# A nanobody against the helices and loops of a HicA toxin

A protein surface that mixes charged and nonpolar groups poses an awkward problem. A binder gains by covering the nonpolar parts, but any charge or backbone group that it buries along the way loses its water and needs a new partner. The site considered here, on a bacterial addiction module toxin of the HicA family, was such a surface: arginines and acidic residues lay among alanines and leucines, on helices, loops and a short piece of strand.

Target sequence: MSRLPRGLPAKKVVRALARAGFYVRRRRGGSHMILRRDQPYAQVVVPDHRSLDTGTLDNILEGAGLTIDQFLDLL

The binder was a 116-residue nanobody (VHH), with three variable loops called CDR1, CDR2 and CDR3.

Starting sequence: EVQLVESGGGLVQAGGSLGLSCSASGLTFSAIFRGWYRQAPGKQREFVARINLVGDAIYADTVKGRFTISRDNAKNTVYLQMNSLKPEDTAVYYCSSTYPRGDDYWGQGTLVTVSS

The two are predicted to dock like this:
Amino acid sequence: MSRLPRGLPAKKVVRALARAGFYVRRRRGGSHMILRRDQPYAQVVVPDHRSLDTGTLDNILEGAGLTIDQFLDLL
Amino acid sequence: EVQLVESGGGLVQAGGSLGLSCSASGLTFSAIFRGWYRQAPGKQREFVARINLVGDAIYADTVKGRFTISRDNAKNTVYLQMNSLKPEDTAVYYCSSTYPRGDDYWGQGTLVTVSS
């Protein structure tokens, strides 16, 4: 909790995920981005918001298979 | 099984340079982090450098400006260029690879000796 940044824009989260091998697979309805990593396979949904709450970020990291420490190193 | 093999260690005079490399095998995809750690006799293993998948690097303060980490993802190889070496850089250097879900792999180590 105290280690997850509050209010990160989706853009920064997408950049960190790209550094872990994810790419934008598609956009859904203009409000959500589907990010995929092919190996090992994972897919996460990132809301395209200016500010993401920590609960949303935590769910994204779990789906991406990233620890908090790994994510912080990728920002 | 992932296997990491370091090479390039040896004896070098203070002020000199040495390049280390570490190849990885056993997986078909690149690690999210590759890194170098070192352990001097009687001391704990310490962080030296780490590089993420897109090439952004982080260094220990003690090596900034002197060491450069790089990676070639096509060859599954990470490099450590060490310049302006000092006797305190003498250590066994270990390469590391970090995969999703916190899976870490380590090499056997390569000895670097810096003589005065």
């Amino acid at each position: 909790m105290s280690r997850l940044p509050r209010g990160l824009p989706a853009k920064k989260v997408v950049r960190a995920l790209a550094r872990a091998g994810f790419y934008v697979r598609r956009r859904r309805g203009g409000s959500h981005m589907i990010l995929r990593r092919d190996q090992p396979y994972a897919q996460v949904v990132v809301p395209d918001h200016r500010s993401l709450d920590t609960g949303t970020l935590d769910n994204i990291l779990e789906g991406a298979g990233l620890t908090i420490d790994q994510f912080l190193d990728l920002l | 099984e992932v296997q990491l093999v370091e090479s390039g260690g040896g004896l070098v005079q203070a002020g000199g340079s040495l390049g280390l490399s570490c190849s990885a095998s056993g997986l078909t995809f690149s690690a999210i982090f590759r890194g170098w750690y070192r352990q001097a006799p009687g001391k704990q293993r310490e962080f030296v450098a780490r590089i993420n998948l897109v090439g952004d690097a982080i260094y220990a303060d003690t090596v900034k400006g002197r060491f450069t980490i790089s990676r070639d993802n096509a060859k599954n190889t990470v490099y450590l260029q060490m310049n302006s070496l000092k006797p305190e850089d003498t250590a066994v250097y270990y390469c590391s690879s970090t995969y999703p879900r916190g899976d870490d792999y380590w090499g056997q180590g390569t000895l670097v000796t810096v003589s005065s």

All structures and outcomes described here came from a structural model, so they are plausible predictions that no experiment has checked. Residues are numbered sequentially along each chain, not by an antibody scheme. Each variant was made from the best design so far, called the reference, and compared with it. The starting design was the first reference, and the model could not place it on the toxin with confidence.

## CDR2 and CDR1 at the helical face

The first variant, N52→F in CDR2, ranked higher and became the reference. The nanobody now had a defined position, with its F52 lying against the target's R19 and L74. Those residues are far apart in sequence and belong to different helices, so one ring spanned two parts of the fold. A phenyl ring suits such a spot, since it can cover both a leucine and the aliphatic stem of an arginine. That probably helped to settle the complex, although there was no reliable earlier pose for comparison.

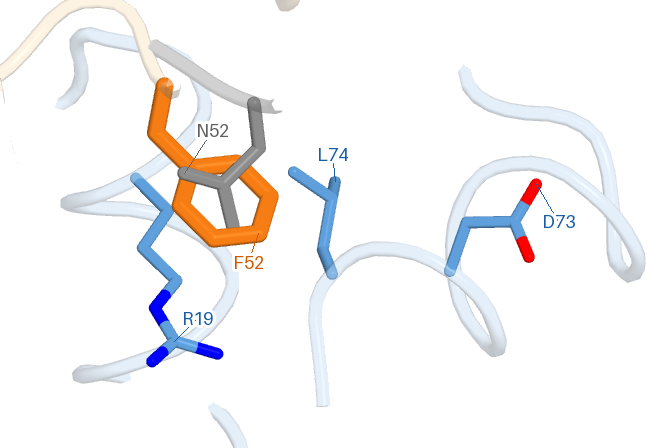
N52→F near the target's R19, D73 and L74, with the old side chain in gray, the new one in orange and target residues in blue. These views use one predicted model apiece and draw its polar contacts as dashes; the description keeps to bonds found in a majority of the models.

Next, F29→S + I58→K gave a better predicted binder, and both mutations were kept. In CDR1, F29 had rested on the target's Q39 and P40, whereas the serine made no lasting contact. In CDR2, I58 had only grazed the target's R19, and the lysine hydrogen-bonded to the backbone of L75, the toxin's last residue. A long, positive side chain is a natural partner for backbone oxygens at a chain's C terminus. The new bond is an attractive explanation, but the effects of the two mutations could not be separated.

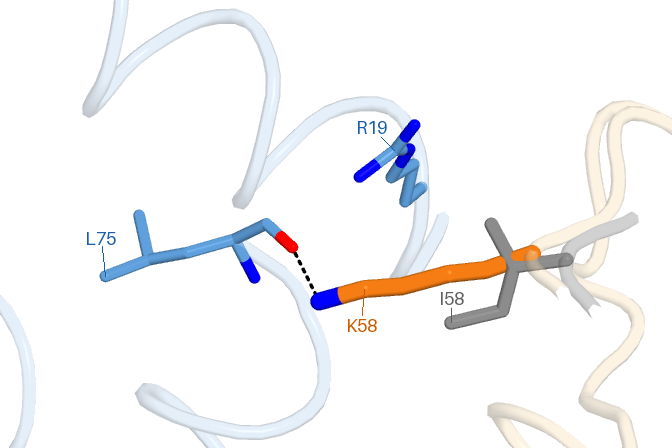
I58→K with the target's R19 and L75.

## CDR1 and CDR3 around Q70 and G65

F33→M + Y99→T ranked lower and was dropped. In CDR1, the methionine kept the phenylalanine's contacts with the target's D73 and L74 and also reached Q70. In CDR3, however, the backbone of Y99 had hydrogen-bonded to Q70, and T99 had no stable contact at all. The nearby binder residue R101 also lost its hold on the target's G65. This suggested that CDR3 had shifted, though either mutation could have contributed to the decline.

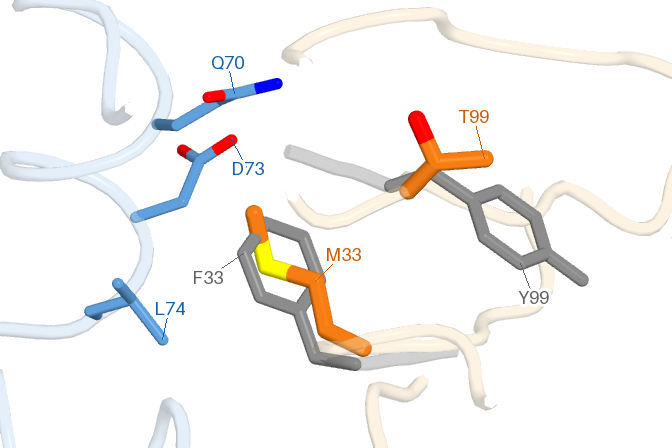
F33→M + Y99→T with the target's Q70, D73 and L74.

With F52→L + R101→N, the nanobody was far less likely to bind, by the model, and the reference stayed. F52 had covered the target's R19 and L74, while R101 had lain against G65 and made a hydrogen bond with it, backbone to backbone. The variant could no longer be positioned reliably, so there were no new contacts to read. Two separate points of attachment had been altered together, and the loss could not be assigned to one of them.

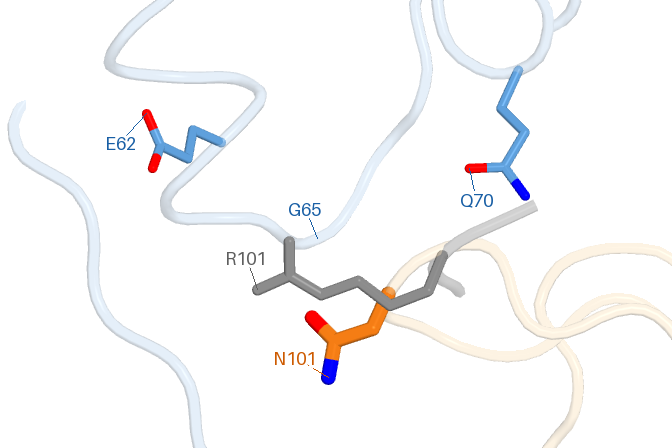
R101→N with the target's E62, G65 and Q70.

P100→V, in CDR3, left the ranking essentially unchanged and was not adopted. Proline and valine both sat against the target's P40. The two are compact, nonpolar and similar in size, which seemed sufficient for this contact. The backbone constraint imposed by the proline ring was apparently not essential.

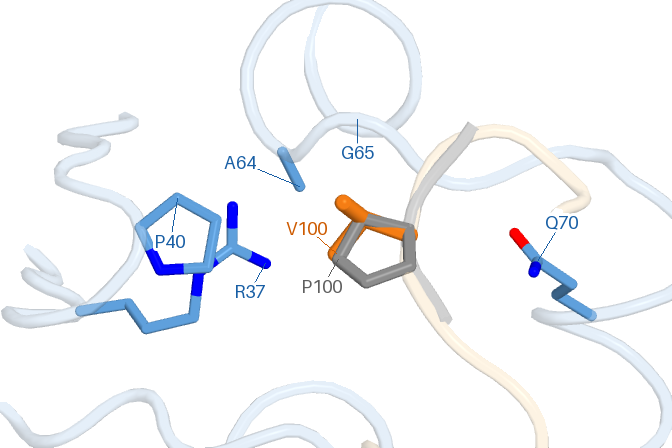
P100→V with the target's R37, P40, A64, G65 and Q70.

Changing the next residue, R101→T, produced a poorer predicted binder, so the arginine was retained. Threonine preserved the backbone hydrogen bond with the target's G65 but no longer packed against that residue. The binder's G102 also lost its backbone hydrogen bond to Q70. Glycine leaves the main chain exposed, and the long arginine may have covered it in a way that a short, branched side chain could not, steadying the rest of the loop as it did so.

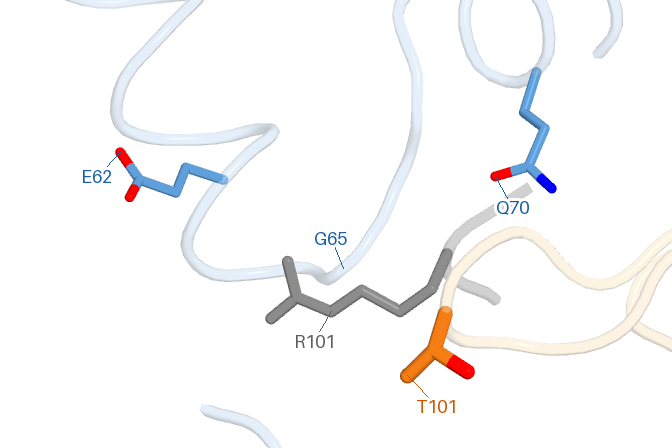
R101→T with the target's E62, G65 and Q70.

## The end of the R19 helix and the patch beside it

The CDR2 mutation L53→F ranked higher and was carried forward. L53 had made a main-chain hydrogen bond with the backbone of the target's R19. Phenylalanine kept that bond and added packing on A20 and G21, where the helix gives way to a loop. Alanine and glycine present a low, open surface, and a flat ring probably covered it better than leucine had. The neighboring binder residue V54 lost its packing on R19, evidently a tolerable cost.

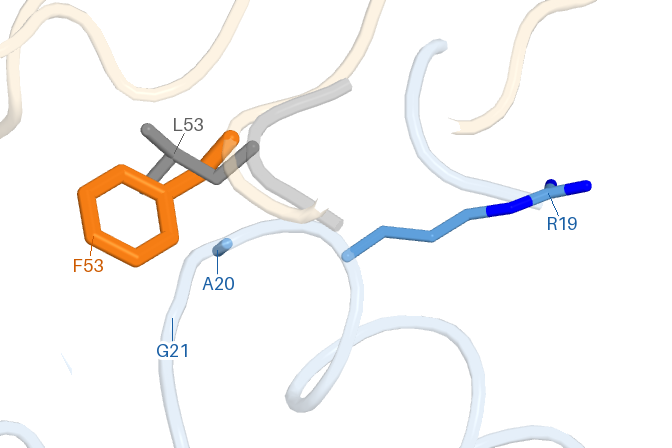
L53→F with the target's R19, A20 and G21.

I32→V + G102→N was less likely to bind, by the model, and was set aside. In CDR1, I32 had touched the target's A20, and the smaller valine reached L66 and L74 as well. The binder's P100 also gained a contact with R37. Against this, the backbone hydrogen bond from G102 to the target's Q70 gave way to a glancing touch by the asparagine. Glycine can adopt conformations that are costly for other residues, so the loop may have needed it, but this pair did not isolate that effect. Touching more target residues had not been enough.

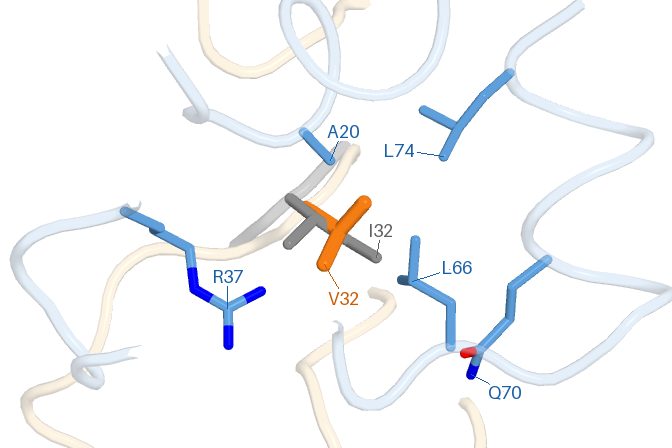
I32→V with the target's A20, R37, L66, Q70 and L74.

On its own, F33→L ranked lower, and phenylalanine stayed in the reference. Leucine lay against the same target residues, D73 and L74. The difference appeared in CDR2, where the binder's R50 lost its hydrogen bond to the backbone of D73. The ring at position 33 may therefore have done more than supply nonpolar surface, helping to set the spacing that let R50 reach the helix.

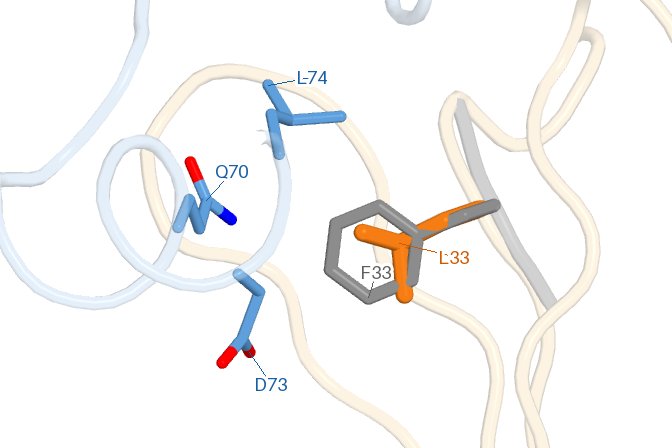
F33→L with the target's Q70, D73 and L74.

F52→L + Y99→R gave a much poorer predicted binder and was discarded. Before the change, F52 had joined the target's R19 and L74, and the backbone of Y99 had bonded to Q70. Afterward the model found no dependable arrangement for the complex. Leucine at position 52 had now featured in two such collapses, which cast suspicion on it, but each time a CDR3 mutation had come with it.

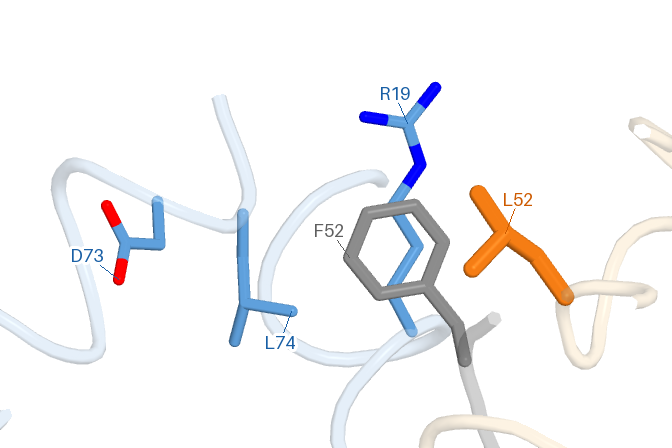
F52→L with the target's R19, D73 and L74.

## CDR2 along R15, A18 and R19

V54→M ranked about level with the reference, which therefore kept its valine. V54 had only brushed the target's A18 and R19, and the longer methionine made a proper contact with A18. A little extra nonpolar packing on this alanine appeared to be worth little by itself.

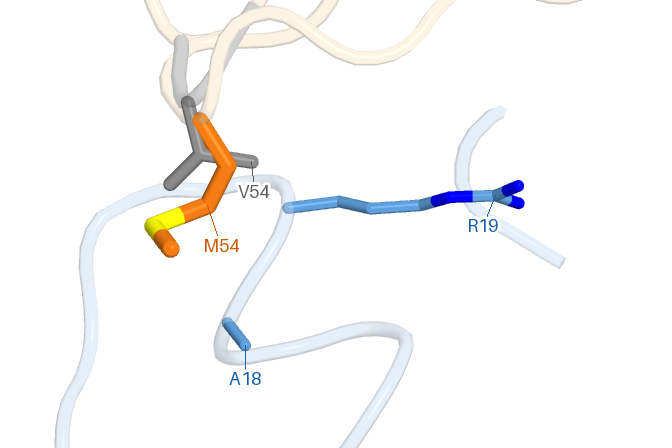
V54→M with the target's A18 and R19.

By the model, V54→E + D103→L was more likely to bind, and it became the new reference. The glutamate lay against the target's A18 and R19 and formed a backbone-to-backbone hydrogen bond with R19. Two positions along, the binder's D56 gained a salt bridge with R15. In CDR3, residue 103 hardly touched the target's Q70, whether it was aspartate or leucine.

The visible gains were thus in CDR2, where an additional negative charge suited a helix carrying two arginines. E54 made no salt bridge itself, however, and may have acted by seating the loop more closely. A contribution from D103→L could not be excluded.

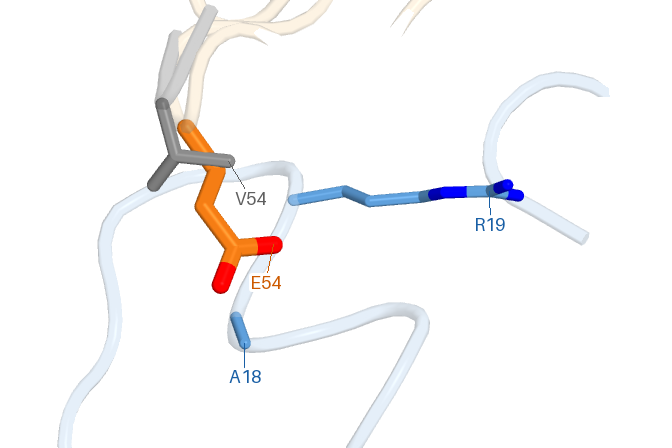
V54→E with the target's A18 and R19.

## The D73 and L74 patch

F33→K ranked far lower and was not kept. Lysine formed a salt bridge with the target's D73, in place of the ring's packing on D73 and L74. Meanwhile, the binder's R50 lost both its packing on D73 and its hydrogen bond to that residue's backbone, and I32 came away from Q70. Since R50 had already been engaging the aspartate, the lysine probably competed with it while giving up the cover over L74. A new ion pair did not compensate.

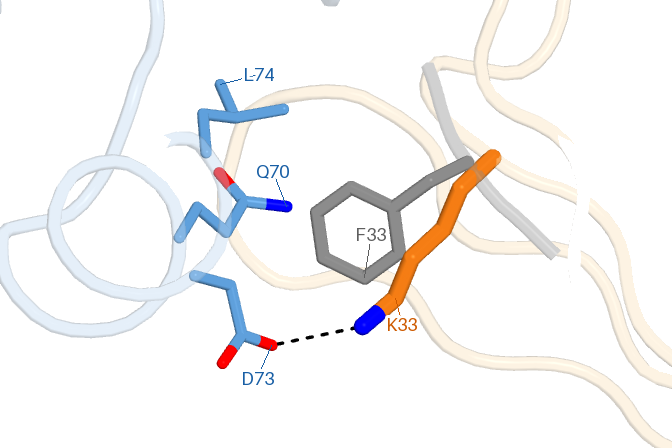
F33→K with the target's Q70, D73 and L74.

F33→Y + R50→P was also a much poorer predicted binder, leaving the reference in place. Tyrosine packed on the target's D73 and hydrogen-bonded to it, but no longer reached L74. R50 had held D73 through a salt bridge, packing and a hydrogen bond to its backbone, and proline supplied none of these. The damage spread, as the binder's E54 lost its backbone bond with R19, D56 its salt bridge with R15, and G102 its bond to Q70. Proline could well have distorted the base of CDR2, so this was not a clean test of tyrosine.

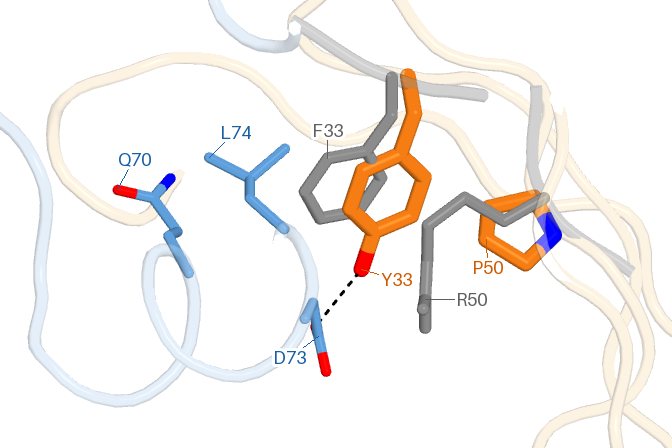
F33→Y + R50→P with the target's Q70, D73 and L74.

The single mutation F52→V made the nanobody far less likely to bind, by the model, and was rejected. Valine still touched the target's R19 and L74, but its surroundings rearranged. The binder's I32 moved from Q70 to L66 and L74, F33 picked up Q70, R50 stopped packing on D73, and E54 stopped packing on A18. The inference was that a small side chain could reach both helices only if the nanobody sat differently. This showed that position 52 mattered on its own, and it was consistent with the two results involving leucine there.

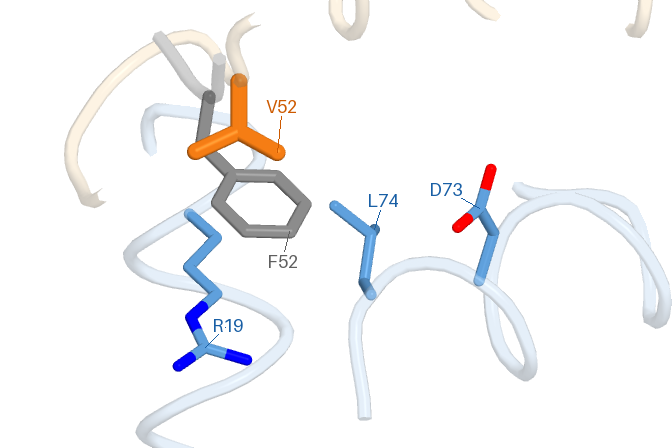
F52→V with the target's R19, D73 and L74.

## A20 and the neighboring arginines

I32→W ranked much lower, so isoleucine remained. I32 had lain against the target's A20 and Q70. Tryptophan kept both contacts, added R37, G65 and L66, and hydrogen-bonded to the backbone of A20. Yet the binder's E54 lost both its packing and its backbone bond with R19. The bulky indole may have acted as a wedge, making contacts of its own while levering CDR2 away from the helix.

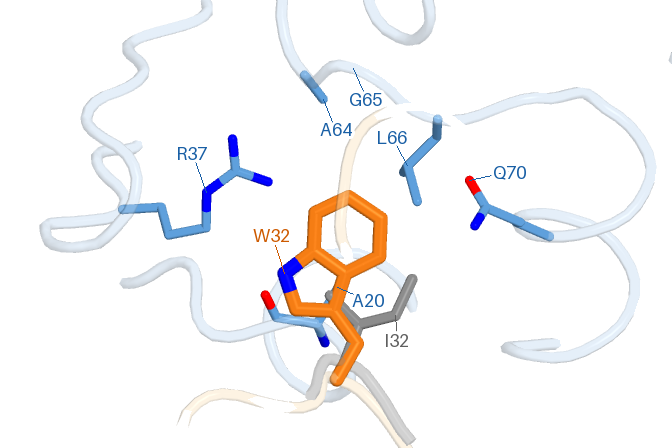
I32→W with the target's A20, R37, A64, G65, L66 and Q70.

D56→R + G102→L yielded a far poorer predicted binder and was not carried forward. D56 had formed salt bridges with the target's R15 and R19, and the backbone of G102 had bonded to Q70. With the two replaced, the model could not settle on a pose. An arginine facing two arginines would be expected to repel them, and leucine could have strained a turn built around glycine. Either effect, or both, might have been responsible.

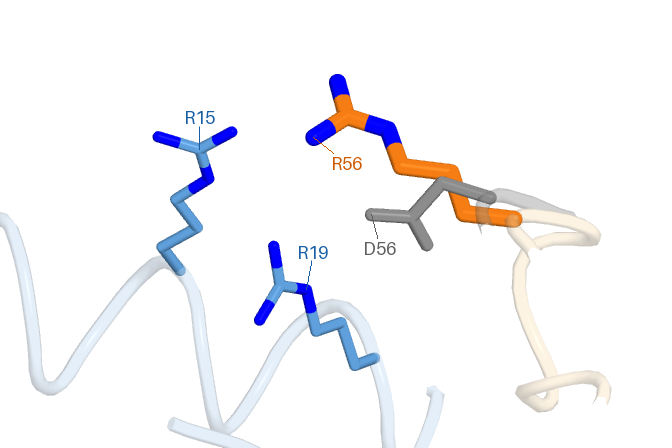
D56→R with the target's R15 and R19.

## The resulting design

The best design was the reference established by V54→E + D103→L, which also carried N52→F, F29→S, I58→K and L53→F. It ranked far higher than the start, and its predicted interface was confident.

Final sequence: EVQLVESGGGLVQAGGSLGLSCSASGLTSSAIFRGWYRQAPGKQREFVARIFFEGDAKYADTVKGRFTISRDNAKNTVYLQMNSLKPEDTAVYYCSSTYPRGLDYWGQGTLVTVSS

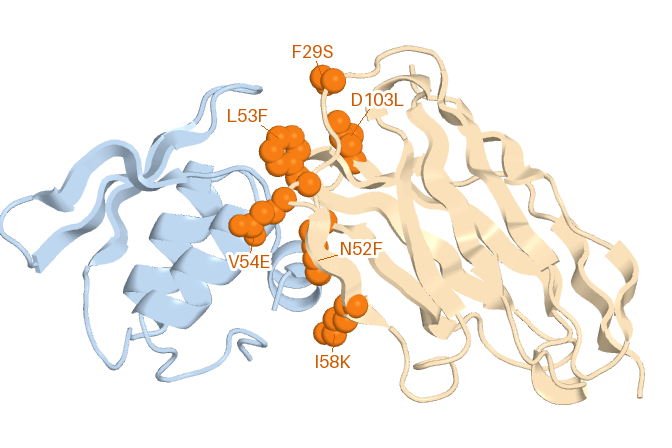
The whole final complex, with the target in pale blue, the binder in pale orange and side chains that differ from the start as orange spheres.

## What this target wants from a binder

The predictions favored a core of phenylalanines on the toxin's helices. The binder's F52 spanned R19 and L74, F33 covered D73 and L74, and F53 lay over A20 and G21. Single mutations supported each of these rings over an aliphatic alternative. Beside them, the medium-sized I32 fitted against A20 and Q70, where tryptophan appeared too large.

Around that core, the preferred design matched the target's charges. Acidic E54 and D56 faced the arginine-bearing helix, with D56 pairing with R15 and R19. Basic R50 held D73, and K58 reached the backbone of L75. These positions were judged mostly through paired mutations, so their individual contributions were less certain.

CDR3 worked largely through its main chain, with Y99 and G102 bonding to the target's Q70 and R101 to G65, while T98 packed on Q70. The model preferred the long arginine to threonine at position 101 and accepted either proline or valine at position 100. Keeping glycine at 102 looked prudent, although it was never changed alone.

The predictions argued against shrinking the rings, putting lysine at position 33 or crowding position 32, and more tentatively against proline at 50 or a positive charge at 56. Above all, they did not favor new contacts that displaced the existing hydrogen bonds to the target's R19, Q70 and D73.